A glutamate in a surface loop lay at the heart of this site, its negative charge met by arginines from both chains of an antibody Fv. The target was small ribosomal subunit protein uS11 from the Parcubacteria group. Nothing here was measured: structures and binding outcomes alike were computational predictions.

Target sequence: MRRVAEEGEGQRRGPATAVAHILATWNNTIISLTNEKGDVLAQTSAGAIGFSGTKKSTPFAASRVAEATAEKAKRVGVSRISVVVKGVGAGRESAIRSLASHGLELTSIRDKTPIPHNGPRAPKPRRV

Starting antibody: VH: EVQLLESGGGLVQPGGSLRLSCAASGFTFKNDRTAWVRQAPGKGLEWVSLLGEDGVTKYYADSVKGRFTISRDNSKNTLFLQMNRLRVEDTAVYFCVRLHIPTASEDVLWGRGTLVTVSS VL: DIQMTQSPSTLSASVGDRVTMTCRASQTVMDLFAWYQQKPGKAPKLLIYQASNLQSGIPSRFSGSGSGTEFTLTISSLQPDDVATYYCQQMILPRTFGLGTKVEIK

Predicted starting complex, target first:
Amino acid sequence: MRRVAEEGEGQRRGPATAVAHILATWNNTIISLTNEKGDVLAQTSAGAIGFSGTKKSTPFAASRVAEATAEKAKRVGVSRISVVVKGVGAGRESAIRSLASHGLELTSIRDKTPIPHNGPRAPKPRRV
Amino acid sequence: EVQLLESGGGLVQPGGSLRLSCAASGFTFKNDRTAWVRQAPGKGLEWVSLLGEDGVTKYYADSVKGRFTISRDNSKNTLFLQMNRLRVEDTAVYFCVRLHIPTASEDVLWGRGTLVTVSS
Amino acid sequence: DIQMTQSPSTLSASVGDRVTMTCRASQTVMDLFAWYQQKPGKAPKLLIYQASNLQSGIPSRFSGSGSGTEFTLTISSLQPDDVATYYCQQMILPRTFGLGTKVEIK
Repeated sequence: MRRVAEEGEGQRRGPATAVAHILATWNNTIISLTNEKGDVLAQTSAGAIGFSGTKKSTPFAASRVAEATAEKAKRVGVSRISVVVKGVGAGRESAIRSLASHGLELTSIRDKTPIPHNGPRAPKPRRV
Repeated sequence: EVQLLESGGGLVQPGGSLRLSCAASGFTFKNDRTAWVRQAPGKGLEWVSLLGEDGVTKYYADSVKGRFTISRDNSKNTLFLQMNRLRVEDTAVYFCVRLHIPTASEDVLWGRGTLVTVSS
Repeated sequence: DIQMTQSPSTLSASVGDRVTMTCRASQTVMDLFAWYQQKPGKAPKLLIYQASNLQSGIPSRFSGSGSGTEFTLTISSLQPDDVATYYCQQMILPRTFGLGTKVEIK
């Protein structure tokens, strides 16, 4: 088992906790893993692992991004995550499920997708 | 044949201790997530503890935190639950549970359970 | 902790009836959610995983639906073998169970 220091509280026992920030857009999936202070521990995107074009937003690409993120999390001793997700891309749920399937224990799921201000208007196109 | 078999239950007074064992046969725990779930007589299921796939990282329900310790000895292929400062509320059948590691789904295997009775 | 509210607590129906029961989570669990069947004196048996996927070996009359905070287990045609207590469980730590729905034959 690899030892990893946890930032913040100075404890080296028990599961390391982090926050997974998932951005699932119409054209990409990106996961940033941070400590509770917001310092980035790891980041993975669909492009960084070899997907291109519209494939970067697919459920398959999202699950692969999450798998890669979980591997990086294990290397730094993270075993427990809270999830913050933004966007409505097709890979949103696949990313979350894949994090849970690859050895991370989820403590919460929160949707922080921005809501347009200034009242109703046509949403921006997700493609083109 | 793949199975889990719990042992170590029995009658104990409040404040006492017991150690539960769960022996696996037909497979090895090596990379499995494993857990203890309990059921008080006539009541529902209650999650107690989870041991992560690394065999070291431990999670507990608030009702048992600080009193119970989960552990696994892979050389003996056995999961343990050390229960200290037992209370009457801890009276239950205790089930050992295996969760598959690296599947897209959580396949589960349950033992038969072992009864713990905490009574003066 | 995520509270799982399961209803009804007891359900009585005739053989052949369509039976539904529900489980509501106090926070979203997405589809990280399972249904179990338990008969007296036995360990629980997994029926449905990932909210809607039928476990291998479970009769097709069982189905699950829902995501987020509201979930339903359906038995399309109740059989005598289905008399049991049914529990829901969510998979976010701590992995809490509902209190159960006991299914009986009239």

Antibody residues carry H: for the heavy chain or L: for the light chain, and target residues have no prefix. Numbering runs sequentially along each chain and follows no antibody scheme.

In the starting model, that glutamate, Glu105, formed salt bridges with H:Arg33 and L:Arg95. The first light-chain loop, CDR-L1, lay against the helix bearing Glu93, Ile96 and Arg97, while CDR-L3 followed the stretch from Glu105 to Ile109. CDR-H2 reached Pro15, Lys74, Ser79 and Gly103. Each design was built on and compared with the best so far, called the baseline.

## Design 1

H:Thr57Ser + L:Leu32Tyr yielded a far looser predicted binder than the start, which remained the baseline. L:Leu32 had rested against Arg97; the larger tyrosine hydrogen-bonded to that residue's backbone and reached Ala100 and Leu106. H:Ser57 gave up the threonine's contact with Pro15 and only grazed Ser79. The antibody shifted and L:Gln50 lost Arg97, suggesting that the ring was hard to accommodate beside the helix.

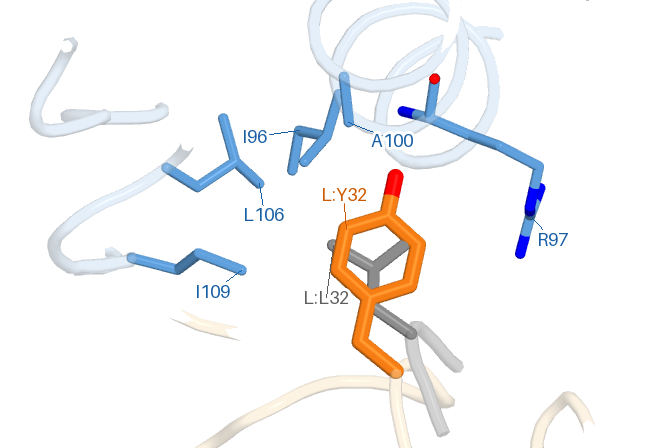
L:Leu32Tyr, with the old side chain in gray, the new one in orange, and target residues including Arg97, Ala100 and Leu106 in blue. In every panel, a dashed line is a polar contact in that particular model; the text counts only contacts that most of the models share.

## Design 2

The L:Met30Arg + L:Arg95Tyr variant was predicted to bind much less tightly than the baseline. It could not be placed reliably, so its new contacts were unknown. Tyrosine could not replace the salt bridge to Glu105, and arginine brought a charge where methionine had lain across Glu93, Ile96 and Arg97. Either change could have been costly.

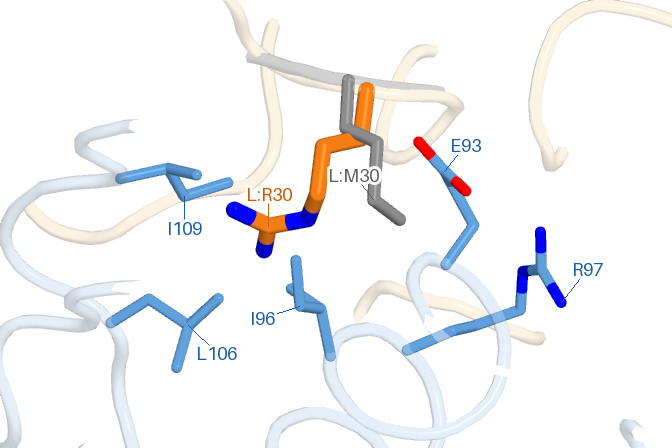
L:Met30Arg, overlaid on the earlier pose near Glu93, Ile96 and Arg97.

## Design 3

In silico, the affinity of H:Thr57Ser + L:Met30Leu was on par with the baseline, and the pair was not kept. Serine traded packing against Pro15 for a hydrogen bond to Ser79. Leucine held on to Glu93 and Ile96 and met Ile109 in place of Arg97, consistent with one medium-sized hydrophobic side chain standing in for another.

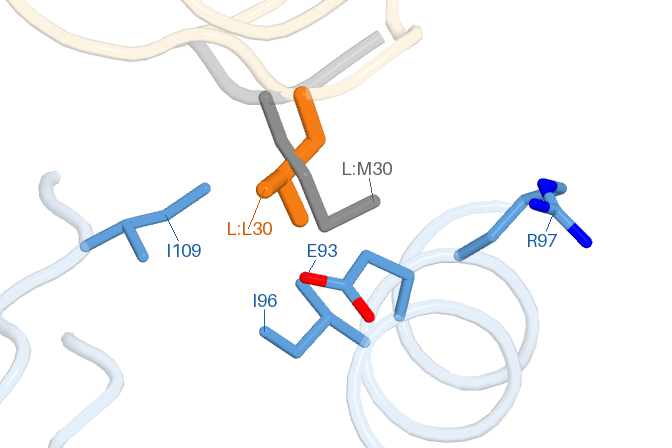
L:Met30Leu among Glu93, Ile96, Arg97 and Ile109.

## Design 4

For H:Thr57Ser + H:Thr103Val, the predicted outcome was a gain of affinity, and this became the baseline. The serine hydroxyl again bonded to Ser79 at the expense of the Pro15 contact. In CDR-H3, H:Thr103 had brushed Ser101, whereas the similarly shaped but nonpolar valine found no lasting partner. The new bond may have helped, but it had also appeared in design 3 without a gain, so neither edit could take sole credit.

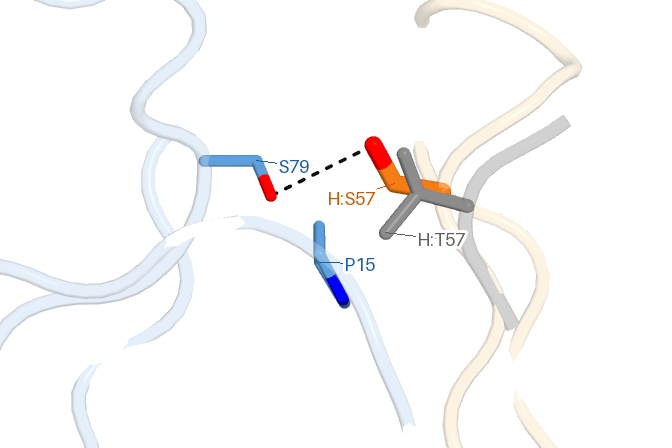
H:Thr57Ser beside Pro15 and Ser79.

## Design 5

With H:Pro102Gly + L:Asn53Ser, the modelled interaction was essentially undisturbed, and the baseline stood. Glycine lost the proline's faint touch on Ser101, while position L:53 in CDR-L2 stayed clear of the target before and after. Little at the interface had changed.

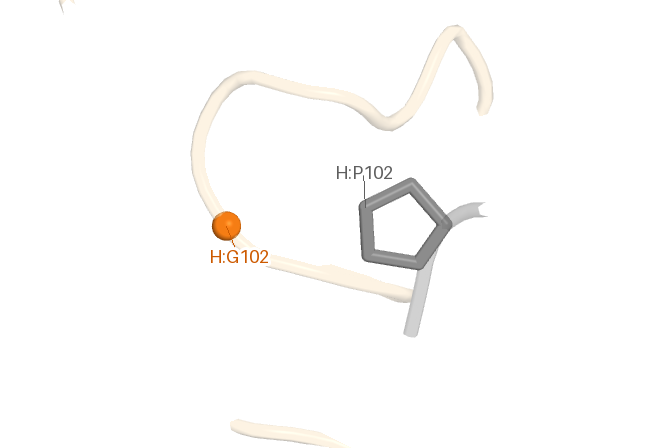
H:Pro102Gly, with the old binder overlaid on the new pose and no target residue near enough to draw.

## Design 6

H:Gly52Ala + L:Leu32Phe appeared to impair predicted binding and was dropped. Alanine lost the glycine's slight contact with Glu105. L:Leu32 now only skimmed Arg97, Leu106 and Ile109, whereas phenylalanine pressed against these as well as Ile96 and Ala100. The extra packing did not explain the loss, though together with design 1 it hinted that aromatic rings suited this position poorly.

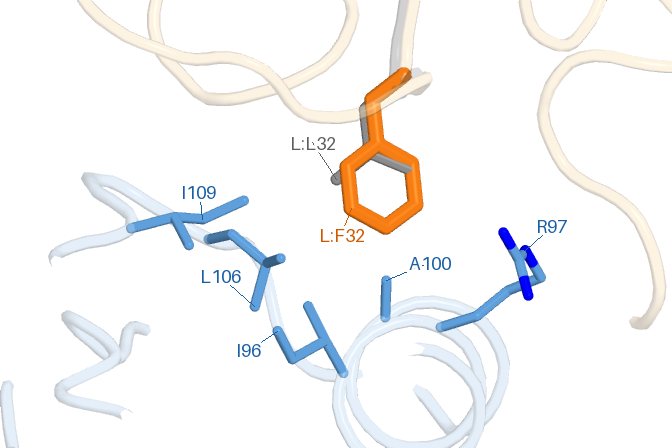
L:Leu32Phe with Ile96, Arg97, Ala100, Leu106 and Ile109.

## Design 7

H:Lys58Leu + H:Ile101Gln gave a looser binder in the calculations and was not retained. The old side chains had merely grazed Pro15 and Ser101, respectively. H:Leu58 settled against Ser79 and Arg80, with a backbone hydrogen bond to the latter, and H:Gln101 bonded to the Gly103 backbone. The antibody moved, gaining light-chain packing on Ala100 and Thr107 but losing the bonds from H:Arg33 to the Ala100 and Leu104 backbone and from H:Glu53 to Gly103. Those losses plausibly outweighed the additions.

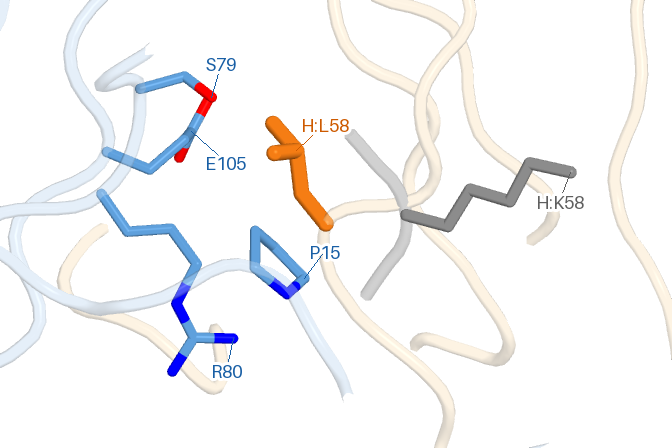
H:Lys58Leu near Pro15, Ser79 and Arg80, with the old binder overlaid on the new pose.

## Design 8

The H:Arg33Val + L:Met30Leu variant was computed to bind far less tightly than the baseline and was discarded. No dependable pose emerged. H:Arg33, in CDR-H1, had paired with Glu105 while bonding to the backbone of Ala100 and Leu104, and a valine side chain could do neither. Since L:Met30Leu had been tolerated in design 3, the missing arginine was the likelier cause.

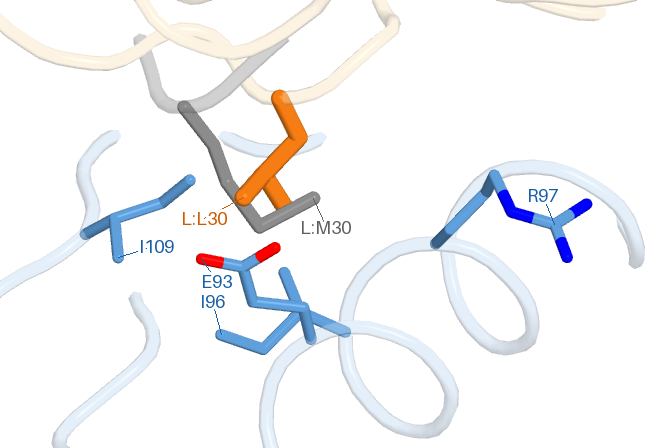
L:Met30Leu beside Glu93, Ile96, Arg97 and Ile109.

## Design 9

In silico, the affinity of L:Leu93Ile + L:Arg95Gly declined sharply, leaving the baseline in place. Isoleucine preserved the packing against Glu105 and the backbone-to-backbone bond with Leu106, and added packing there. Glycine, however, erased the L:Arg95 salt bridge to Glu105. As the pose shifted, H:Glu53 gained a backbone bond to Glu105, but H:Leu50 left that residue, and H:Arg33 and H:Tyr59 lost their bonds to the backbone of Ala100 and Ser79, respectively. L:Arg95 had probably helped hold both chains in position.

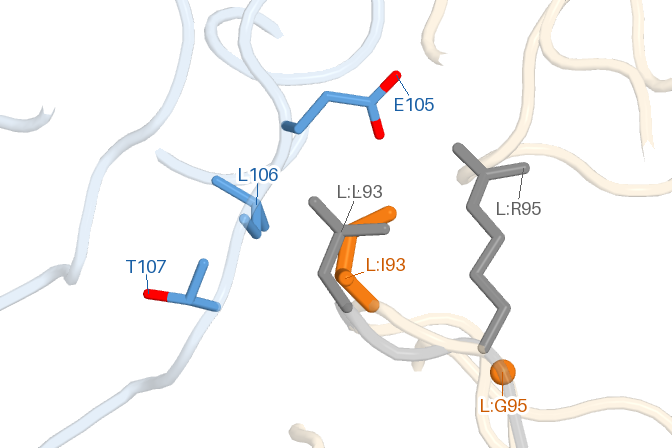
L:Leu93Ile + L:Arg95Gly alongside Glu105, Leu106 and Thr107.

## Design 10

H:Arg33Ile + H:Ser57Gln severely undermined the predicted interaction, and neither edit was kept. The placement of the antibody became uncertain. Isoleucine offered hydrophobic bulk but none of the charge or hydrogen bonding that arginine had supplied around Glu105. The longer glutamine may also have disrupted the serine's bond to Ser79.

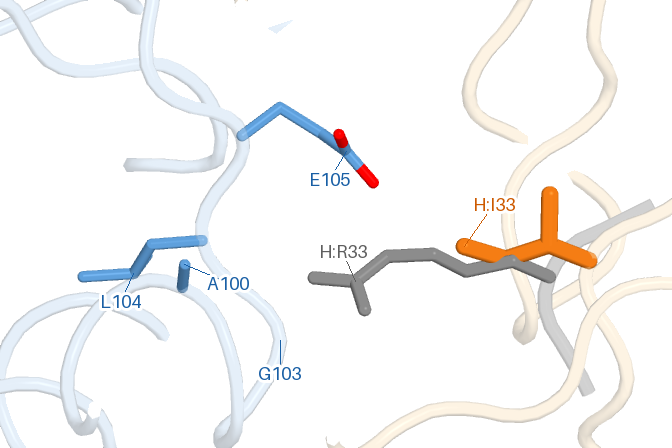
H:Arg33Ile with Ala100, Gly103, Leu104 and Glu105.

## Design 11

L:Gln27Tyr + L:Asp31Gly appeared to impair modelled binding greatly and was set aside. Position L:27 had no lasting target contact in either form. L:Asp31 had formed a salt bridge with Arg97, which glycine scarcely reached. Although L:Met30 gained packing on Ile109, and L:Leu32 on Arg97 and Ala100, this apparently could not make up for the lost charge pair.

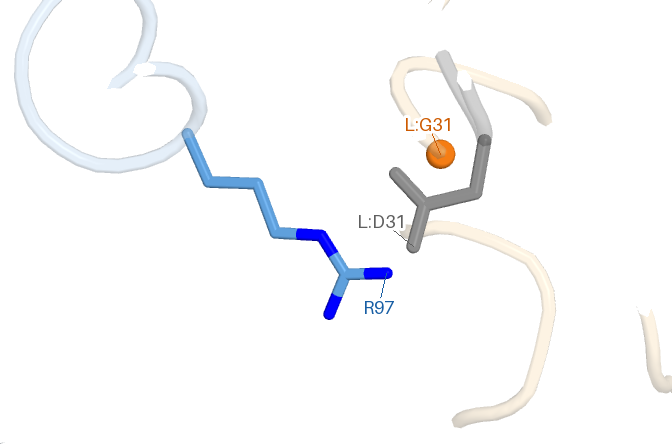
L:Asp31Gly opposite Arg97.

## Design 12

H:Arg33Gly + L:Met30Phe yielded a much looser predicted binder, so the baseline held. There was no trustworthy pose to inspect. Glycine removed the entire side chain that had engaged Glu105 and the nearby backbone. Phenylalanine put a rigid ring where flexible methionine had fitted the helix, but its own effect could not be separated.

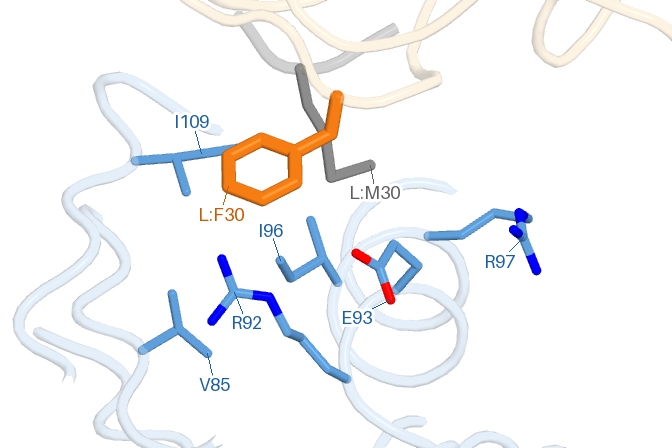
L:Met30Phe amid target residues including Glu93, Ile96, Arg97 and Ile109.

## Design 13

The H:Arg33Leu + L:Met30Trp variant was expected to bind far less tightly and was not carried forward. Its position on the target was again unresolved. Leucine could not pair with Glu105, and tryptophan may have crowded the helix around Ile96, although losing the arginine might have been enough by itself.

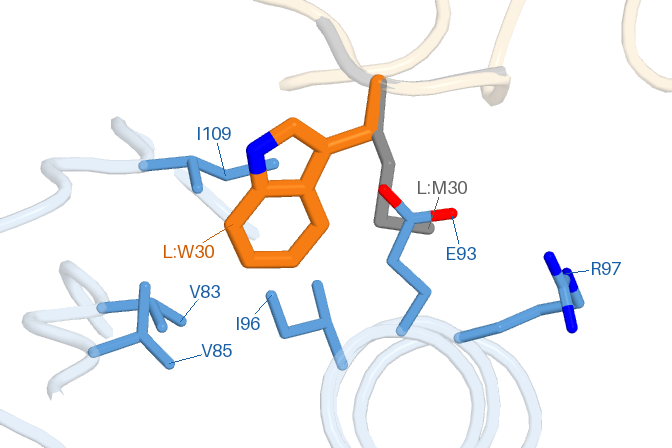
L:Met30Trp, superimposed on the earlier pose near Glu93, Ile96, Arg97 and Ile109.

## Design 14

In silico, the affinity of H:Arg33Asn + L:Ile92Tyr fell steeply, and the baseline was unchanged. No convincing complex was found. Asparagine could donate hydrogen bonds but lacked the reach and charge of arginine, so polarity alone may have been insufficient near Glu105. Tyrosine might also have upset the fit of L:Ile92 against Leu106, Thr107 and Ile109.

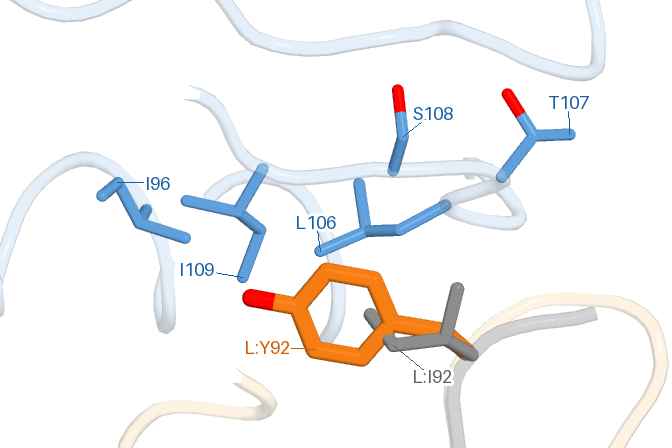
L:Ile92Tyr, overlaid on the earlier pose beside Leu106, Thr107 and Ile109.

## Design 15

For H:Glu53Met + L:Gln55Lys, the prediction was a gain of affinity, and both edits entered the baseline. H:Glu53 had touched Gly103 and bonded to its backbone, but its original salt bridge to Lys74 was already absent. Methionine gave up the hydrogen bond and lay against His102 and Gly103, perhaps avoiding the cost of partly burying an unpaired charge. Position L:55 had no steady target contact before or after, though an indirect contribution remained possible.

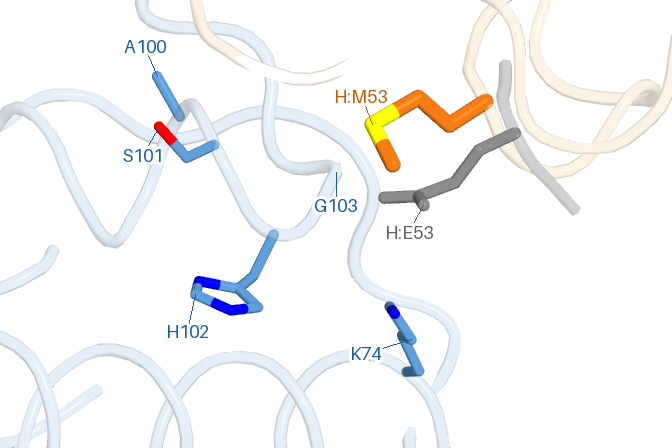
H:Glu53Met with target residues including Lys74, His102 and Gly103.

## Design 16

H:Lys30Ser + H:Ile101Leu left the computed interaction about as it was and was not adopted. Neither lysine nor serine at H:30 engaged the target, and leucine brushed Ser101 just as its isomer had. Both positions seemed peripheral.

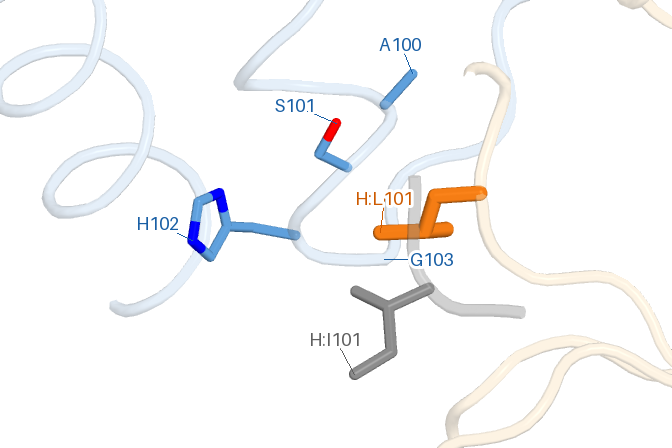
H:Ile101Leu near Ala100, Ser101, His102 and Gly103.

## Design 17

H:Pro102Gly + L:Met91Phe appeared to have no real effect on predicted binding, and the baseline stayed. As in design 5, glycine gave up only a glancing contact with Ser101. Position L:91 made no lasting target contact as methionine or phenylalanine, despite adjoining the interface residues of CDR-L3.

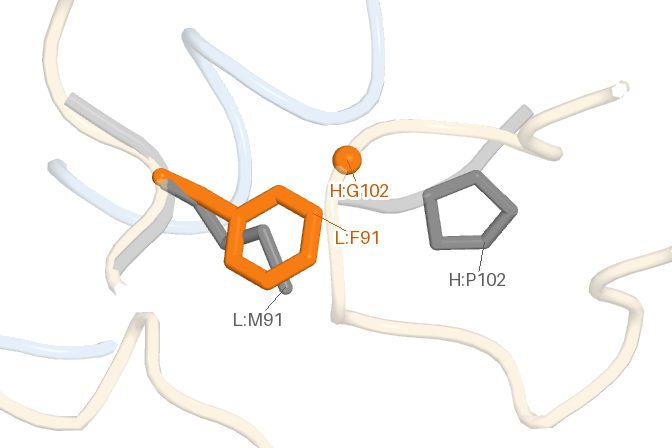
H:Pro102Gly + L:Met91Phe, with the old binder overlaid on the new pose and no target residue within drawing range.

## The resulting antibody

Design 15 was the best overall, with a confidently modelled interface and far better predicted binding than the start. It carried H:Glu53Met + H:Thr57Ser + H:Thr103Val + L:Gln55Lys. In its model, H:Val103 rested against Ala100, while H:Tyr59 rather than H:Ser57 supplied the hydrogen bonding to Ser79.

Final antibody: VH: EVQLLESGGGLVQPGGSLRLSCAASGFTFKNDRTAWVRQAPGKGLEWVSLLGMDGVSKYYADSVKGRFTISRDNSKNTLFLQMNRLRVEDTAVYFCVRLHIPVASEDVLWGRGTLVTVSS VL: DIQMTQSPSTLSASVGDRVTMTCRASQTVMDLFAWYQQKPGKAPKLLIYQASNLKSGIPSRFSGSGSGTEFTLTISSLQPDDVATYYCQQMILPRTFGLGTKVEIK

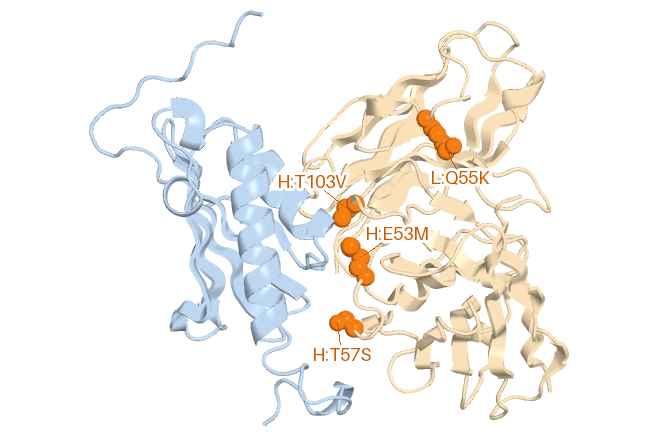
The whole final complex, with the target in pale blue, the binder in pale orange, and side chains that differ from the start as orange spheres.

## What the predictions favored

Above all, the predictions favored matched charges: arginines at H:33 and L:95 for Glu105, and aspartate at L:31 for Arg97. Every design that removed one fared far worse, although each also carried another edit.

Around these pairs, the favored model placed H:Leu50, H:Tyr59 and L:Leu93 against Glu105, bonded the L:Leu93 backbone to Leu106, and set aliphatic L:Ile92 against Leu106, Thr107 and Ile109. Methionine, or apparently leucine, suited L:30 beside Ile96. The predicted gains came in pairs, with small polar H:Ser57 accompanying nonpolar H:Val103, and flexible hydrophobic H:Met53 accompanying L:Lys55. Edits at the fringe, such as H:Pro102Gly, often changed little. The predictions argued against aromatic rings at L:32, against new contacts that displaced existing bonds to the target backbone, and most strongly against giving up the salt bridges to Glu105 and Arg97.